# A nanobody against a RelE/ParE-family toxin: a worked example in interface design

## The target and the starting design

The target is a type II toxin-antitoxin system toxin of the RelE/ParE family, from Aurantimicrobium; the sequence shown may be one domain of a larger protein. In such systems, a partner antitoxin protein normally holds the toxin in check.

Target sequence: MTTTIPWIFYVSEVGRPVVQREIEKLKLDRYELVVFERVLLRLEAQDSTWHDSTYLGREIWEARIRLINRQVRVLYSMELEERIHLALLAAVKKTQKVPQQWITLALARRSSWRSRMDERD

The binder is a nanobody, a single antibody domain that grips its target mainly through three loops, CDR1, CDR2 and CDR3.

Starting design: DVQLVESGGGLVQPGGSLRLSCAASGRYFESRNMGWFRQAPGKEREFVVAISATGKITDAVSLEGRFTISRDNAKNTVYLQINSLRPEDTAVYYCASPRFSVATDLDEADLYYYWGQGTLVTVSS

Computed backbone of the complex, before any changes:
Amino acid sequence: MTTTIPWIFYVSEVGRPVVQREIEKLKLDRYELVVFERVLLRLEAQDSTWHDSTYLGREIWEARIRLINRQVRVLYSMELEERIHLALLAAVKKTQKVPQQWITLALARRSSWRSRMDERD
Amino acid sequence: DVQLVESGGGLVQPGGSLRLSCAASGRYFESRNMGWFRQAPGKEREFVVAISATGKITDAVSLEGRFTISRDNAKNTVYLQINSLRPEDTAVYYCASPRFSVATDLDEADLYYYWGQGTLVTVSS
């Protein structure tokens, strides 16, 4: 219960913080930021419900952030050795299903990140 | 968990310059937003300048560009260069970071979760 799994945002091979740039493009206002952060906090503390996240297959999860006027999704993996939630993509969801191209990009980013972690060992 | 430690404060003459440092502990510093605040005796904490992980800089307009932030991700360190020092710049300067580096507006203290202990800058009158 006192152990948390912190959030880390994927950074590309050349050091570009692409997920944080995706979040910056959302232009969250102060109230939206509070909601966004509350979801991340619940997942960090493992105090979430099935409503906060959905399994998408292939070890990719979807954090579900329901704002008043829009729905934001953060695709992430749980990296067990590092003990983190690795945020792989953030976007506004406009349909009921997560687009397949989002899952494809998240998988590619995770593969790139894992390759770098393996090389550091 | 992140620990922040400021250094570089001291006594300076008006018109002088100082460079403050903030060393951060913890993993993945390159993805953190970082900010500088200050607090003069008897006054509320005041935003100075911030830099996001994406390199976006937010300045306090009232400080007339005399405060420049930079970061060195290899050293887990953020810097505050203070130029043209004035007596009203006398304050304890604090380094801070949000719990999650997701906000785009970085100019309010309530957006920050981790705080250093501060370093005192005194500008002689």

Residues are numbered sequentially along each chain as shown, not by an antibody scheme. Structures and outcomes alike are computed: each verdict reflects how favorably a structure prediction model judges the variant's interface, and nothing here has been measured.

In the starting model, CDR3 does most of the work. Binder Phe100 lies among target Trp7, Glu37, Leu40, Leu41 and Glu44, while binder Val102 fills a greasy patch made by target Phe9, Ile23 and Phe36. Between them, the backbone of binder Ser101 hydrogen-bonds to target Gln20. Binder Arg99 forms a salt bridge with target Glu44, and binder Ala103 rests on target Leu33.

The other loops hold the flank. In CDR1, binder Tyr28 sits against target Ile8, Glu30 against target Val11, and the backbone of Ser31 also bonds to target Gln20. In CDR2, binder Thr54 nestles among target Pro17, Gln20, Arg21 and Glu24, with a hydrogen bond to Glu24.

Each trial below alters the template, meaning the best design so far, and is compared with it.

## Trial 1: Val102 to Ile, with Glu108 to Pro

The first trial makes two changes in CDR3, Val102 to Ile and Glu108 to Pro. Together they are expected to enhance affinity, and the pair becomes the new template. Ile102 keeps the contacts of Val102 with target Phe9, Ile23 and Phe36 and adds target Leu33. Pro108 now rests on target Arg30, which Glu108 only grazed. The extra greasy surface of isoleucine probably suits its greasy surroundings, but the trial cannot divide the credit between the two changes.

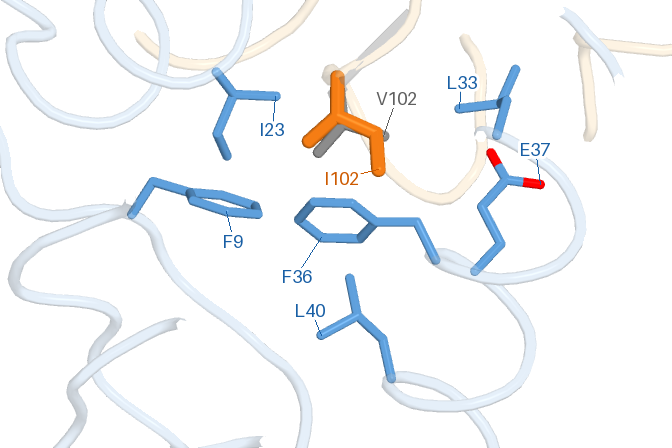
Val102 to Ile, with the old side chain in gray, the new one in orange and target residues, including Phe9, Ile23, Leu33 and Phe36, in blue. Throughout, dashed lines are the polar contacts of just the one model drawn; a bond that most other predictions lack is treated as absent in the text.

## Trial 2: Ser52 to Tyr, with Pro108 to Tyr

Here a tyrosine replaces Ser52 in CDR2 and another replaces Pro108 in CDR3. The double variant is predicted to bind far more weakly, so the template stands. Tyr52 makes only slight contact with target Glu24, as Ser52 did, and Tyr108 loses most of the hold that Pro108 had on target Arg30. Binder Thr54 also gives up its contact with target Gln20 and a backbone hydrogen bond to target Arg21. Perhaps two bulky rings that find little to rest on disturb their neighbors.

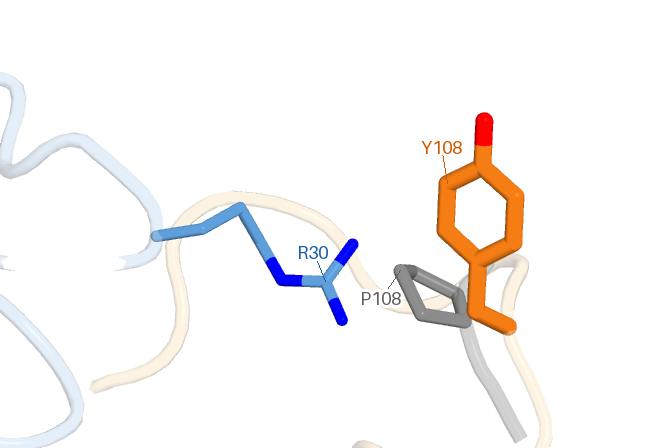
Pro108 to Tyr, shown beside target Arg30.

## Trial 3: Tyr28 to Phe, with Asp110 to Phe

This trial changes Tyr28 in CDR1 and Asp110 in CDR3, both to phenylalanine. By the model, the result is less likely to bind, and the template is kept. Phe28 still lies against target Ile8, much as Tyr28 did. At position 110 the interaction changes in kind: Asp110 made a salt bridge with target Arg30, whereas Phe110 merely rests on it. Losing that charge pairing may explain the decline, though the removed tyrosine hydroxyl cannot be ruled out.

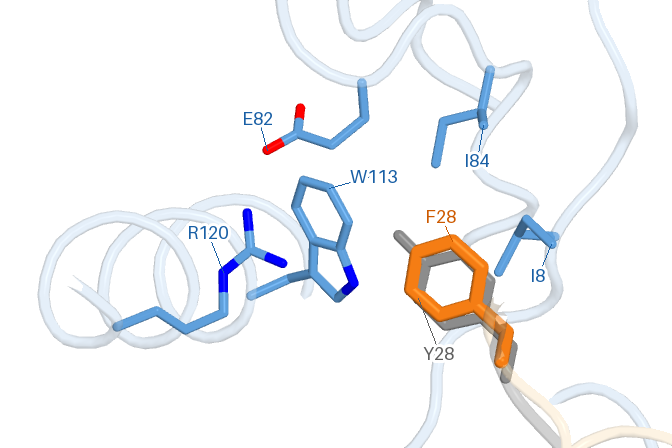
Tyr28 to Phe, with target Ile8, Glu82, Ile84, Trp113 and Arg120.

## Trial 4: Ser31 to Gly

A single change in CDR1, Ser31 to Gly, strips this position of its side chain. It is predicted to be tolerated, with practically no change in affinity, and the template stays as it was. The contact at this position is a hydrogen bond from the binder's backbone to target Gln20, and Gly31 still makes it. Since the serine side chain shows no contact of its own, its removal would be expected to cost little.

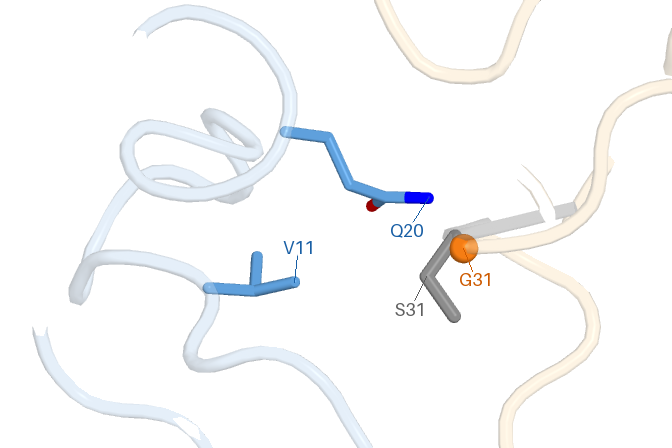
Ser31 to Gly, near target Val11 and Gln20.

## Trial 5: Ile102 to Phe

Ile102 now becomes Phe, a larger, aromatic side chain in the same greasy patch. The change is predicted to be severely damaging, and the template keeps Ile102. Phe102 still meets target Phe9, Ile23 and Phe36 and reaches target Glu37 and Leu40, but it leaves Leu33. Elsewhere, binder Tyr28 gains target Trp113 and Thr104 gains target Glu24, while Thr54 loses its backbone hydrogen bond to target Arg21. The likely lesson is one of size: the ring touches more residues yet seems too big for the space.

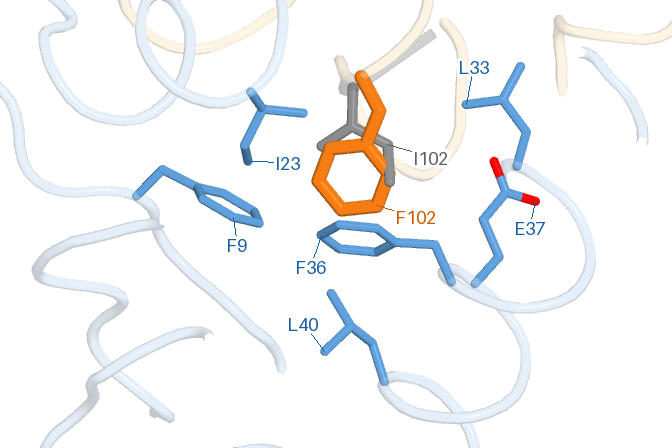
Ile102 to Phe, among target Phe9, Ile23, Leu33, Phe36, Glu37 and Leu40.

## Trial 6: Ser101 to Thr, with Ile102 to His

Two neighbors in CDR3 change together, Ser101 to Thr and Ile102 to His. The pair is expected to reduce affinity greatly, leaving the template unchanged. The model no longer places either residue reliably, so no new contacts can be read. What is at risk is clear: the backbone hydrogen bond of Ser101 to target Gln20 and the greasy contacts of Ile102. Polar histidine is probably a poor match for that patch, but the part played by Thr101 remains unknown.

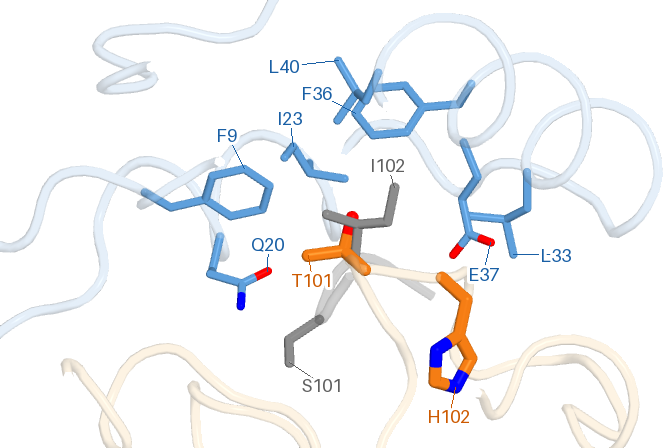
Ser101 to Thr and Ile102 to His, with target Gln20 and the residues around position 102, including Phe9, Ile23 and Phe36.

## Trial 7: Glu30 to Arg, with Ala103 to Lys

Glu30 in CDR1 becomes Arg, and Ala103 in CDR3 becomes Lys. The double variant is predicted to bind more weakly than the template, which is retained. Arg30 of the binder moves from target Val11 to target Gly15. Lys103 still lies against target Leu33, but Pro108 loses target Arg30 and Thr54 loses its backbone bond to target Arg21; Thr104 gains target Glu24. Setting a charged lysine against greasy Leu33 may be unfavorable, though the two changes cannot be separated.

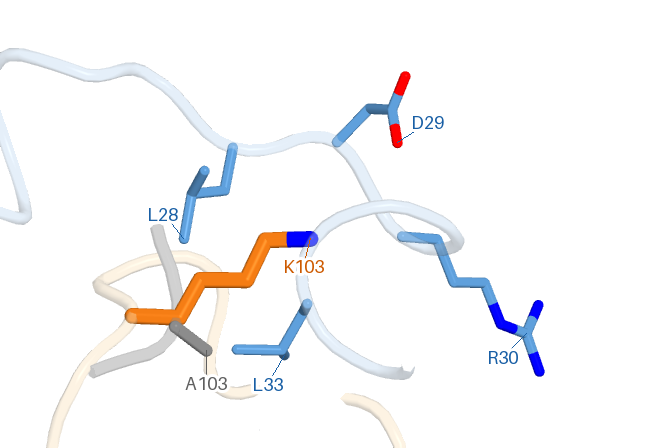
Ala103 to Lys, near target Leu28, Asp29, Arg30 and Leu33.

## Trial 8: Arg27 to Pro

Arg27, at the edge of CDR1, is replaced by Pro. The model sees next to no difference in binding, and the template is not replaced. Arg27 only brushed target Glu82, and Pro27 makes no steady contact at all. With so little contact to lose, a neutral prediction is unsurprising, even though arginine and glutamate carry opposite charges.

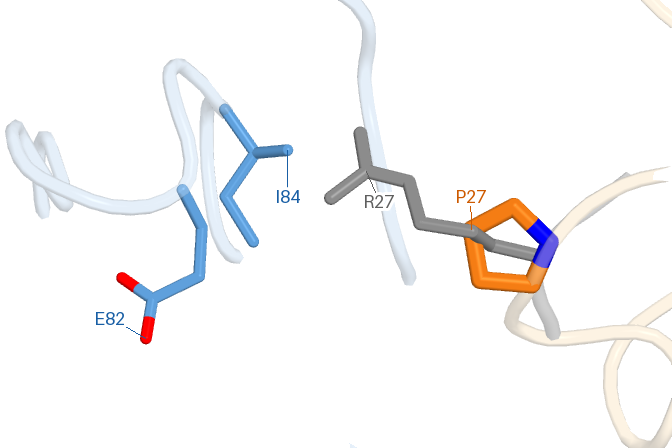
Arg27 to Pro, near target Glu82 and Ile84.

## Trial 9: Ile102 to Met

Position 102 is tested again, this time with Ile102 to Met. The variant is predicted to bind more weakly, and Ile102 remains in the template. Met102 keeps all four target contacts of Ile102 and adds Glu37 and Leu40. Yet Ala103 loses target Leu33, Pro108 loses target Arg30, and Thr54 loses its backbone bond to target Arg21. The longer side chain may gain its reach at its neighbors' expense.

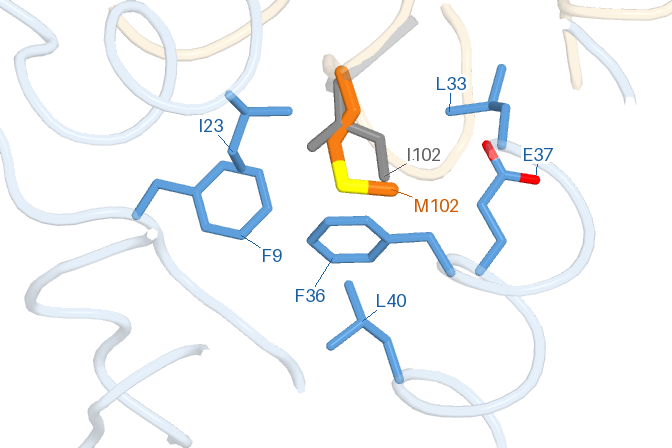
Ile102 to Met, among target Phe9, Ile23, Leu33, Phe36, Glu37 and Leu40.

## Trial 10: Ser101 to Thr, with Thr104 to Ile

In this CDR3 pair, Ser101 becomes Thr and Thr104 becomes Ile. The combination is much less likely to bind, by the model, so the template holds. Once more, neither changed residue is placed with confidence. In the template, the backbone of Ser101 bonds to target Gln20, and the side chain of Thr104 lies on target Lys27 and hydrogen-bonds to the backbone of target Leu28. Isoleucine cannot make that side-chain hydrogen bond, a plausible part of the cost, but Thr101 may be just as responsible.

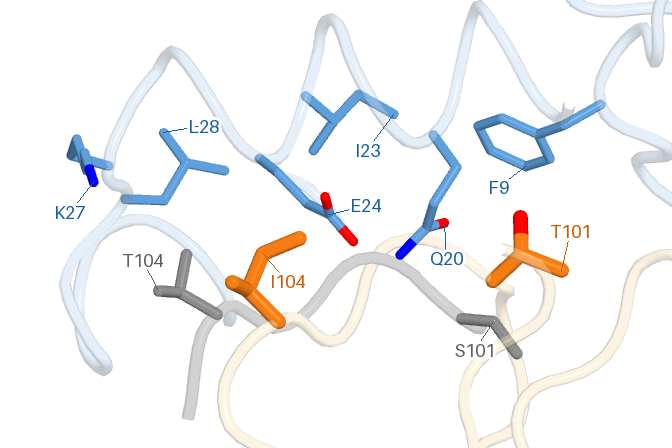
Ser101 to Thr and Thr104 to Ile, with target Gln20, Glu24, Lys27 and Leu28 among the residues drawn.

## Trial 11: Ser31 to Ala, with Pro108 to Ile

Ser31 in CDR1 changes to Ala while Pro108 in CDR3 changes to Ile. This pair is predicted to be damaging, and the template is unaltered. Ala31 keeps the backbone hydrogen bond to target Gln20, and Ile108 still rests on target Arg30. Contacts even appear elsewhere: Tyr28 with target Trp113, Thr104 with target Glu24, and Leu111 with target Leu33. Only the backbone bond from Thr54 to target Arg21 disappears. These contacts do not adequately explain the decline.

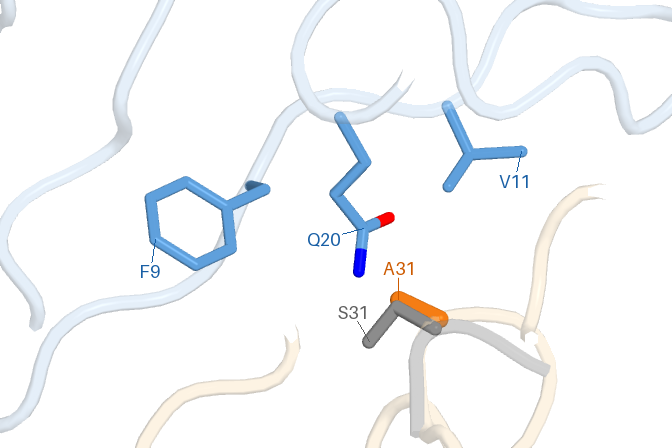
Ser31 to Ala, near target Phe9, Val11 and Gln20.

## Trial 12: Phe100 to Leu, with Asp107 to Ser

Two more CDR3 positions change, Phe100 to Leu and Asp107 to Ser. The pair is predicted to be advantageous and becomes the new template. Leu100 stays against target Trp7, Glu37, Leu40 and Leu41, giving up only Glu44. Position 107 has no steady target contact before or after. Tyr28 gains target Trp113 and Ile102 gains target Glu37, while Asp110 loses its salt bridge with target Arg30. A smaller greasy side chain may fit better at position 100, but the contribution of Ser107 is not isolated.

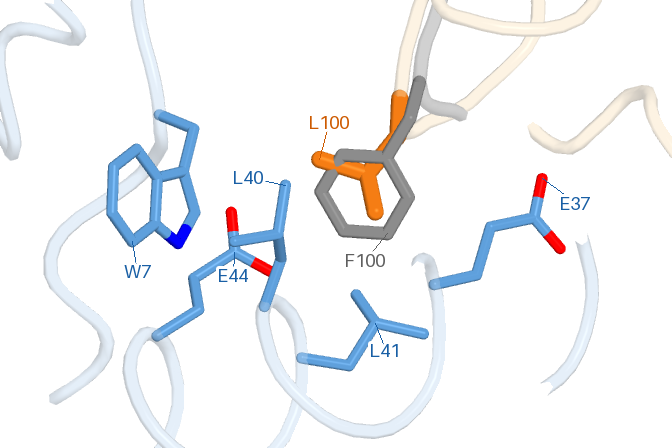
Phe100 to Leu, among target Trp7, Glu37, Leu40, Leu41 and Glu44.

## Trial 13: Lys56 to Asp

In CDR2, Lys56 is changed to Asp, reversing its charge. The change is expected to reduce affinity, and the template keeps its lysine. Lys56 lies against target Glu24, its opposite in charge. Asp56 instead brings a second negative charge close to that glutamate, and repulsion between the two is the likely reason for the loss.

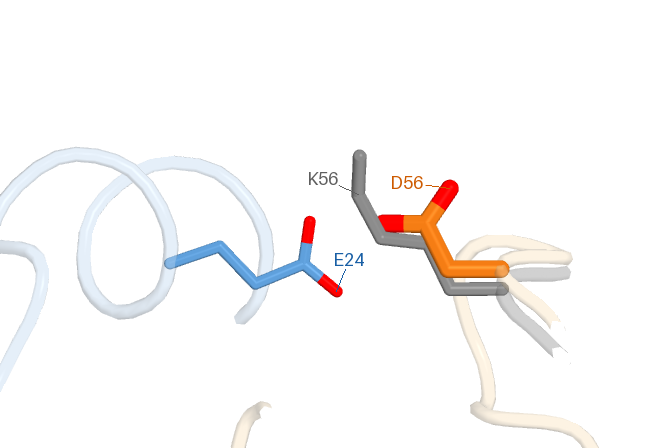
Lys56 to Asp, beside target Glu24.

## Trial 14: Ala53 to Leu

Also in CDR2, Ala53 becomes the larger Leu. The model expects much weaker binding, and the template is kept. Leu53 makes fuller contact with target Pro17 and Gln20, which Ala53 only skimmed. Arg27 gains a side-chain hydrogen bond to the backbone of target Glu82, and Asp110 regains its salt bridge with target Arg30. However, Glu30 loses target Val11, Thr54 loses target Gln20, and the Ser31 backbone loses its bond to Gln20. The added bulk probably crowds out these neighboring contacts.

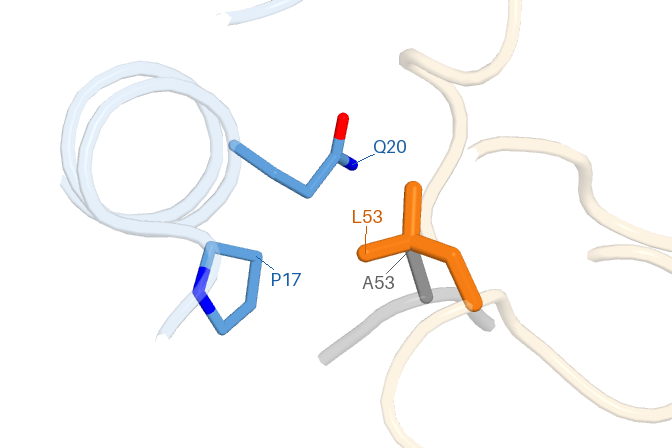
Ala53 to Leu, near target Pro17 and Gln20.

## Trial 15: Arg99 to Phe, with Ile102 to Leu

Arg99 becomes Phe and Ile102 becomes Leu, both in CDR3. Together they are predicted to be highly damaging, so neither is adopted. The model cannot settle either residue in place. In the template, Arg99 lies on target Leu41 and forms a salt bridge with target Glu44. Phenylalanine has no charge with which to replace that bridge, which may account for part of the loss; how Leu102 would fare alone is not shown.

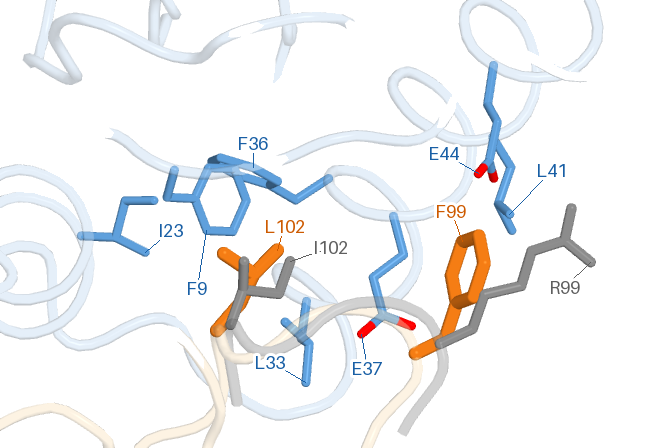
Arg99 to Phe and Ile102 to Leu, with target Leu41 and Glu44 and the residues around position 102, including Phe9, Ile23 and Phe36.

## Trial 16: Leu100 to Lys

Leu100 is replaced by Lys, putting a positive charge where a greasy side chain sat. The variant is predicted to bind far more weakly, and Leu100 stays in the template. Lys100 does form a salt bridge with target Glu37, but it abandons target Trp7, Leu40 and Leu41. Arg99 also loses Leu41, and Ile102 loses Leu33 and Glu37, while Ser101 gains Phe9. One new charge pair evidently does not repay the lost greasy contact, at least in the model.

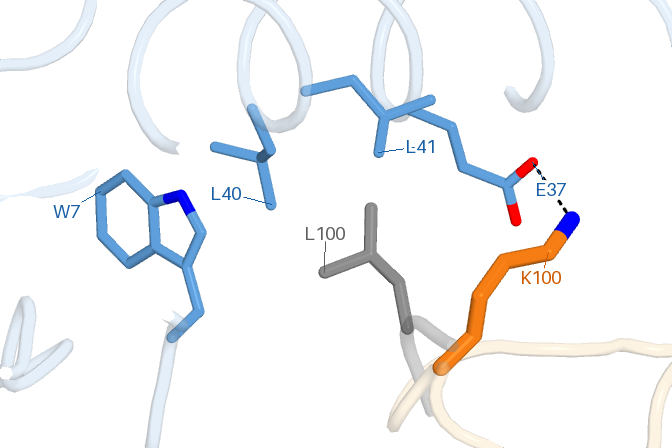
Leu100 to Lys, among target Trp7, Glu37, Leu40 and Leu41.

## Trial 17: Ser31 to Asn

Position 31 in CDR1 changes once more, from Ser to Asn. The variant is predicted to bind more tightly and replaces the template. The backbone hydrogen bond to target Gln20 remains. In addition, the Asn31 side chain lies against target Phe9 and hydrogen-bonds to its backbone. Those side-chain contacts, which serine lacked, are the probable source of the gain, and as the only change here, Asn31 can take the credit.

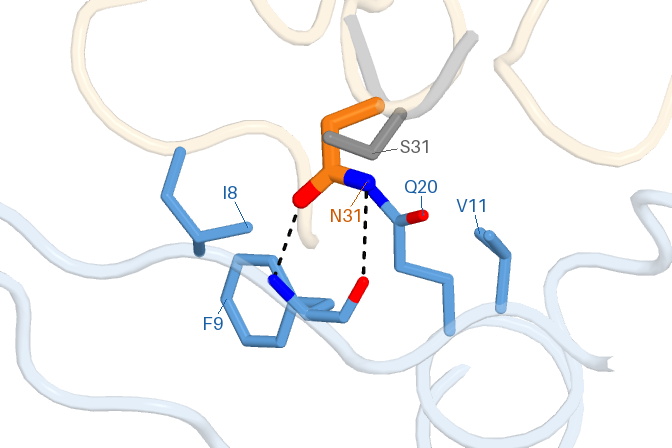
Ser31 to Asn, near target Ile8, Phe9, Val11 and Gln20.

## The best design

The last template is the best design overall, and it is predicted to bind much more tightly than the starting design. It carries Asn31, Leu100, Ile102, Ser107 and Pro108.

Final design: DVQLVESGGGLVQPGGSLRLSCAASGRYFENRNMGWFRQAPGKEREFVVAISATGKITDAVSLEGRFTISRDNAKNTVYLQINSLRPEDTAVYYCASPRLSIATDLSPADLYYYWGQGTLVTVSS

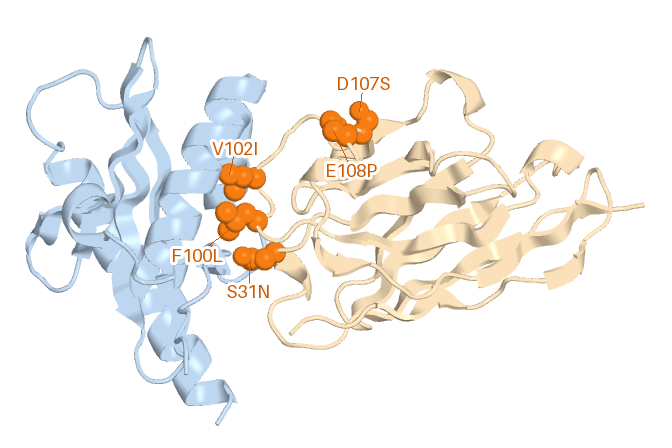
The whole final complex, with the target in pale blue, the binder in pale orange and the side chains that differ from the start as orange spheres.

## What this target wants from a binder

The predictions favor a greasy CDR3 core flanked by well-placed polar and charged contacts. At position 102, which faces target Phe9, Ile23, Leu33 and Phe36, they favor compact, branched isoleucine. Phenylalanine and methionine each fared worse alone, despite touching more residues; histidine and leucine failed only in company, so the case against them is less certain. Position 100, against target Trp7, Leu40 and Leu41, favors a greasy side chain and disfavors lysine. Leucine looks preferable to phenylalanine there, though it arrived together with Ser107.

Around this core, the predictions favor keeping Arg99 opposite target Glu44 and Lys56 beside target Glu24, where a negative charge is best avoided. Position 31 rewards a side chain that can hydrogen-bond to the backbone of target Phe9, as asparagine does; glycine merely holds level with serine. Position 53 favors small alanine, and Ser101 is best left alone, since both pairs containing Thr101 fared badly, although neither isolates it.

Other positions call for caution. Proline at 108 accompanied a gain, and the pairs that replaced it fell behind, but its own effect was never isolated. The salt bridge from Asp110 to target Arg30 appears dispensable, since it was absent from an improved design. Arg27 tolerated replacement by proline in an earlier template, and in the final model it sits near target Arg120, a like charge, so it is a reasonable place to look again.

The broader lesson is that counting contacts is not enough. The predictions favor side chains that match their surroundings in size and polarity without disturbing the neighbors that already hold the target.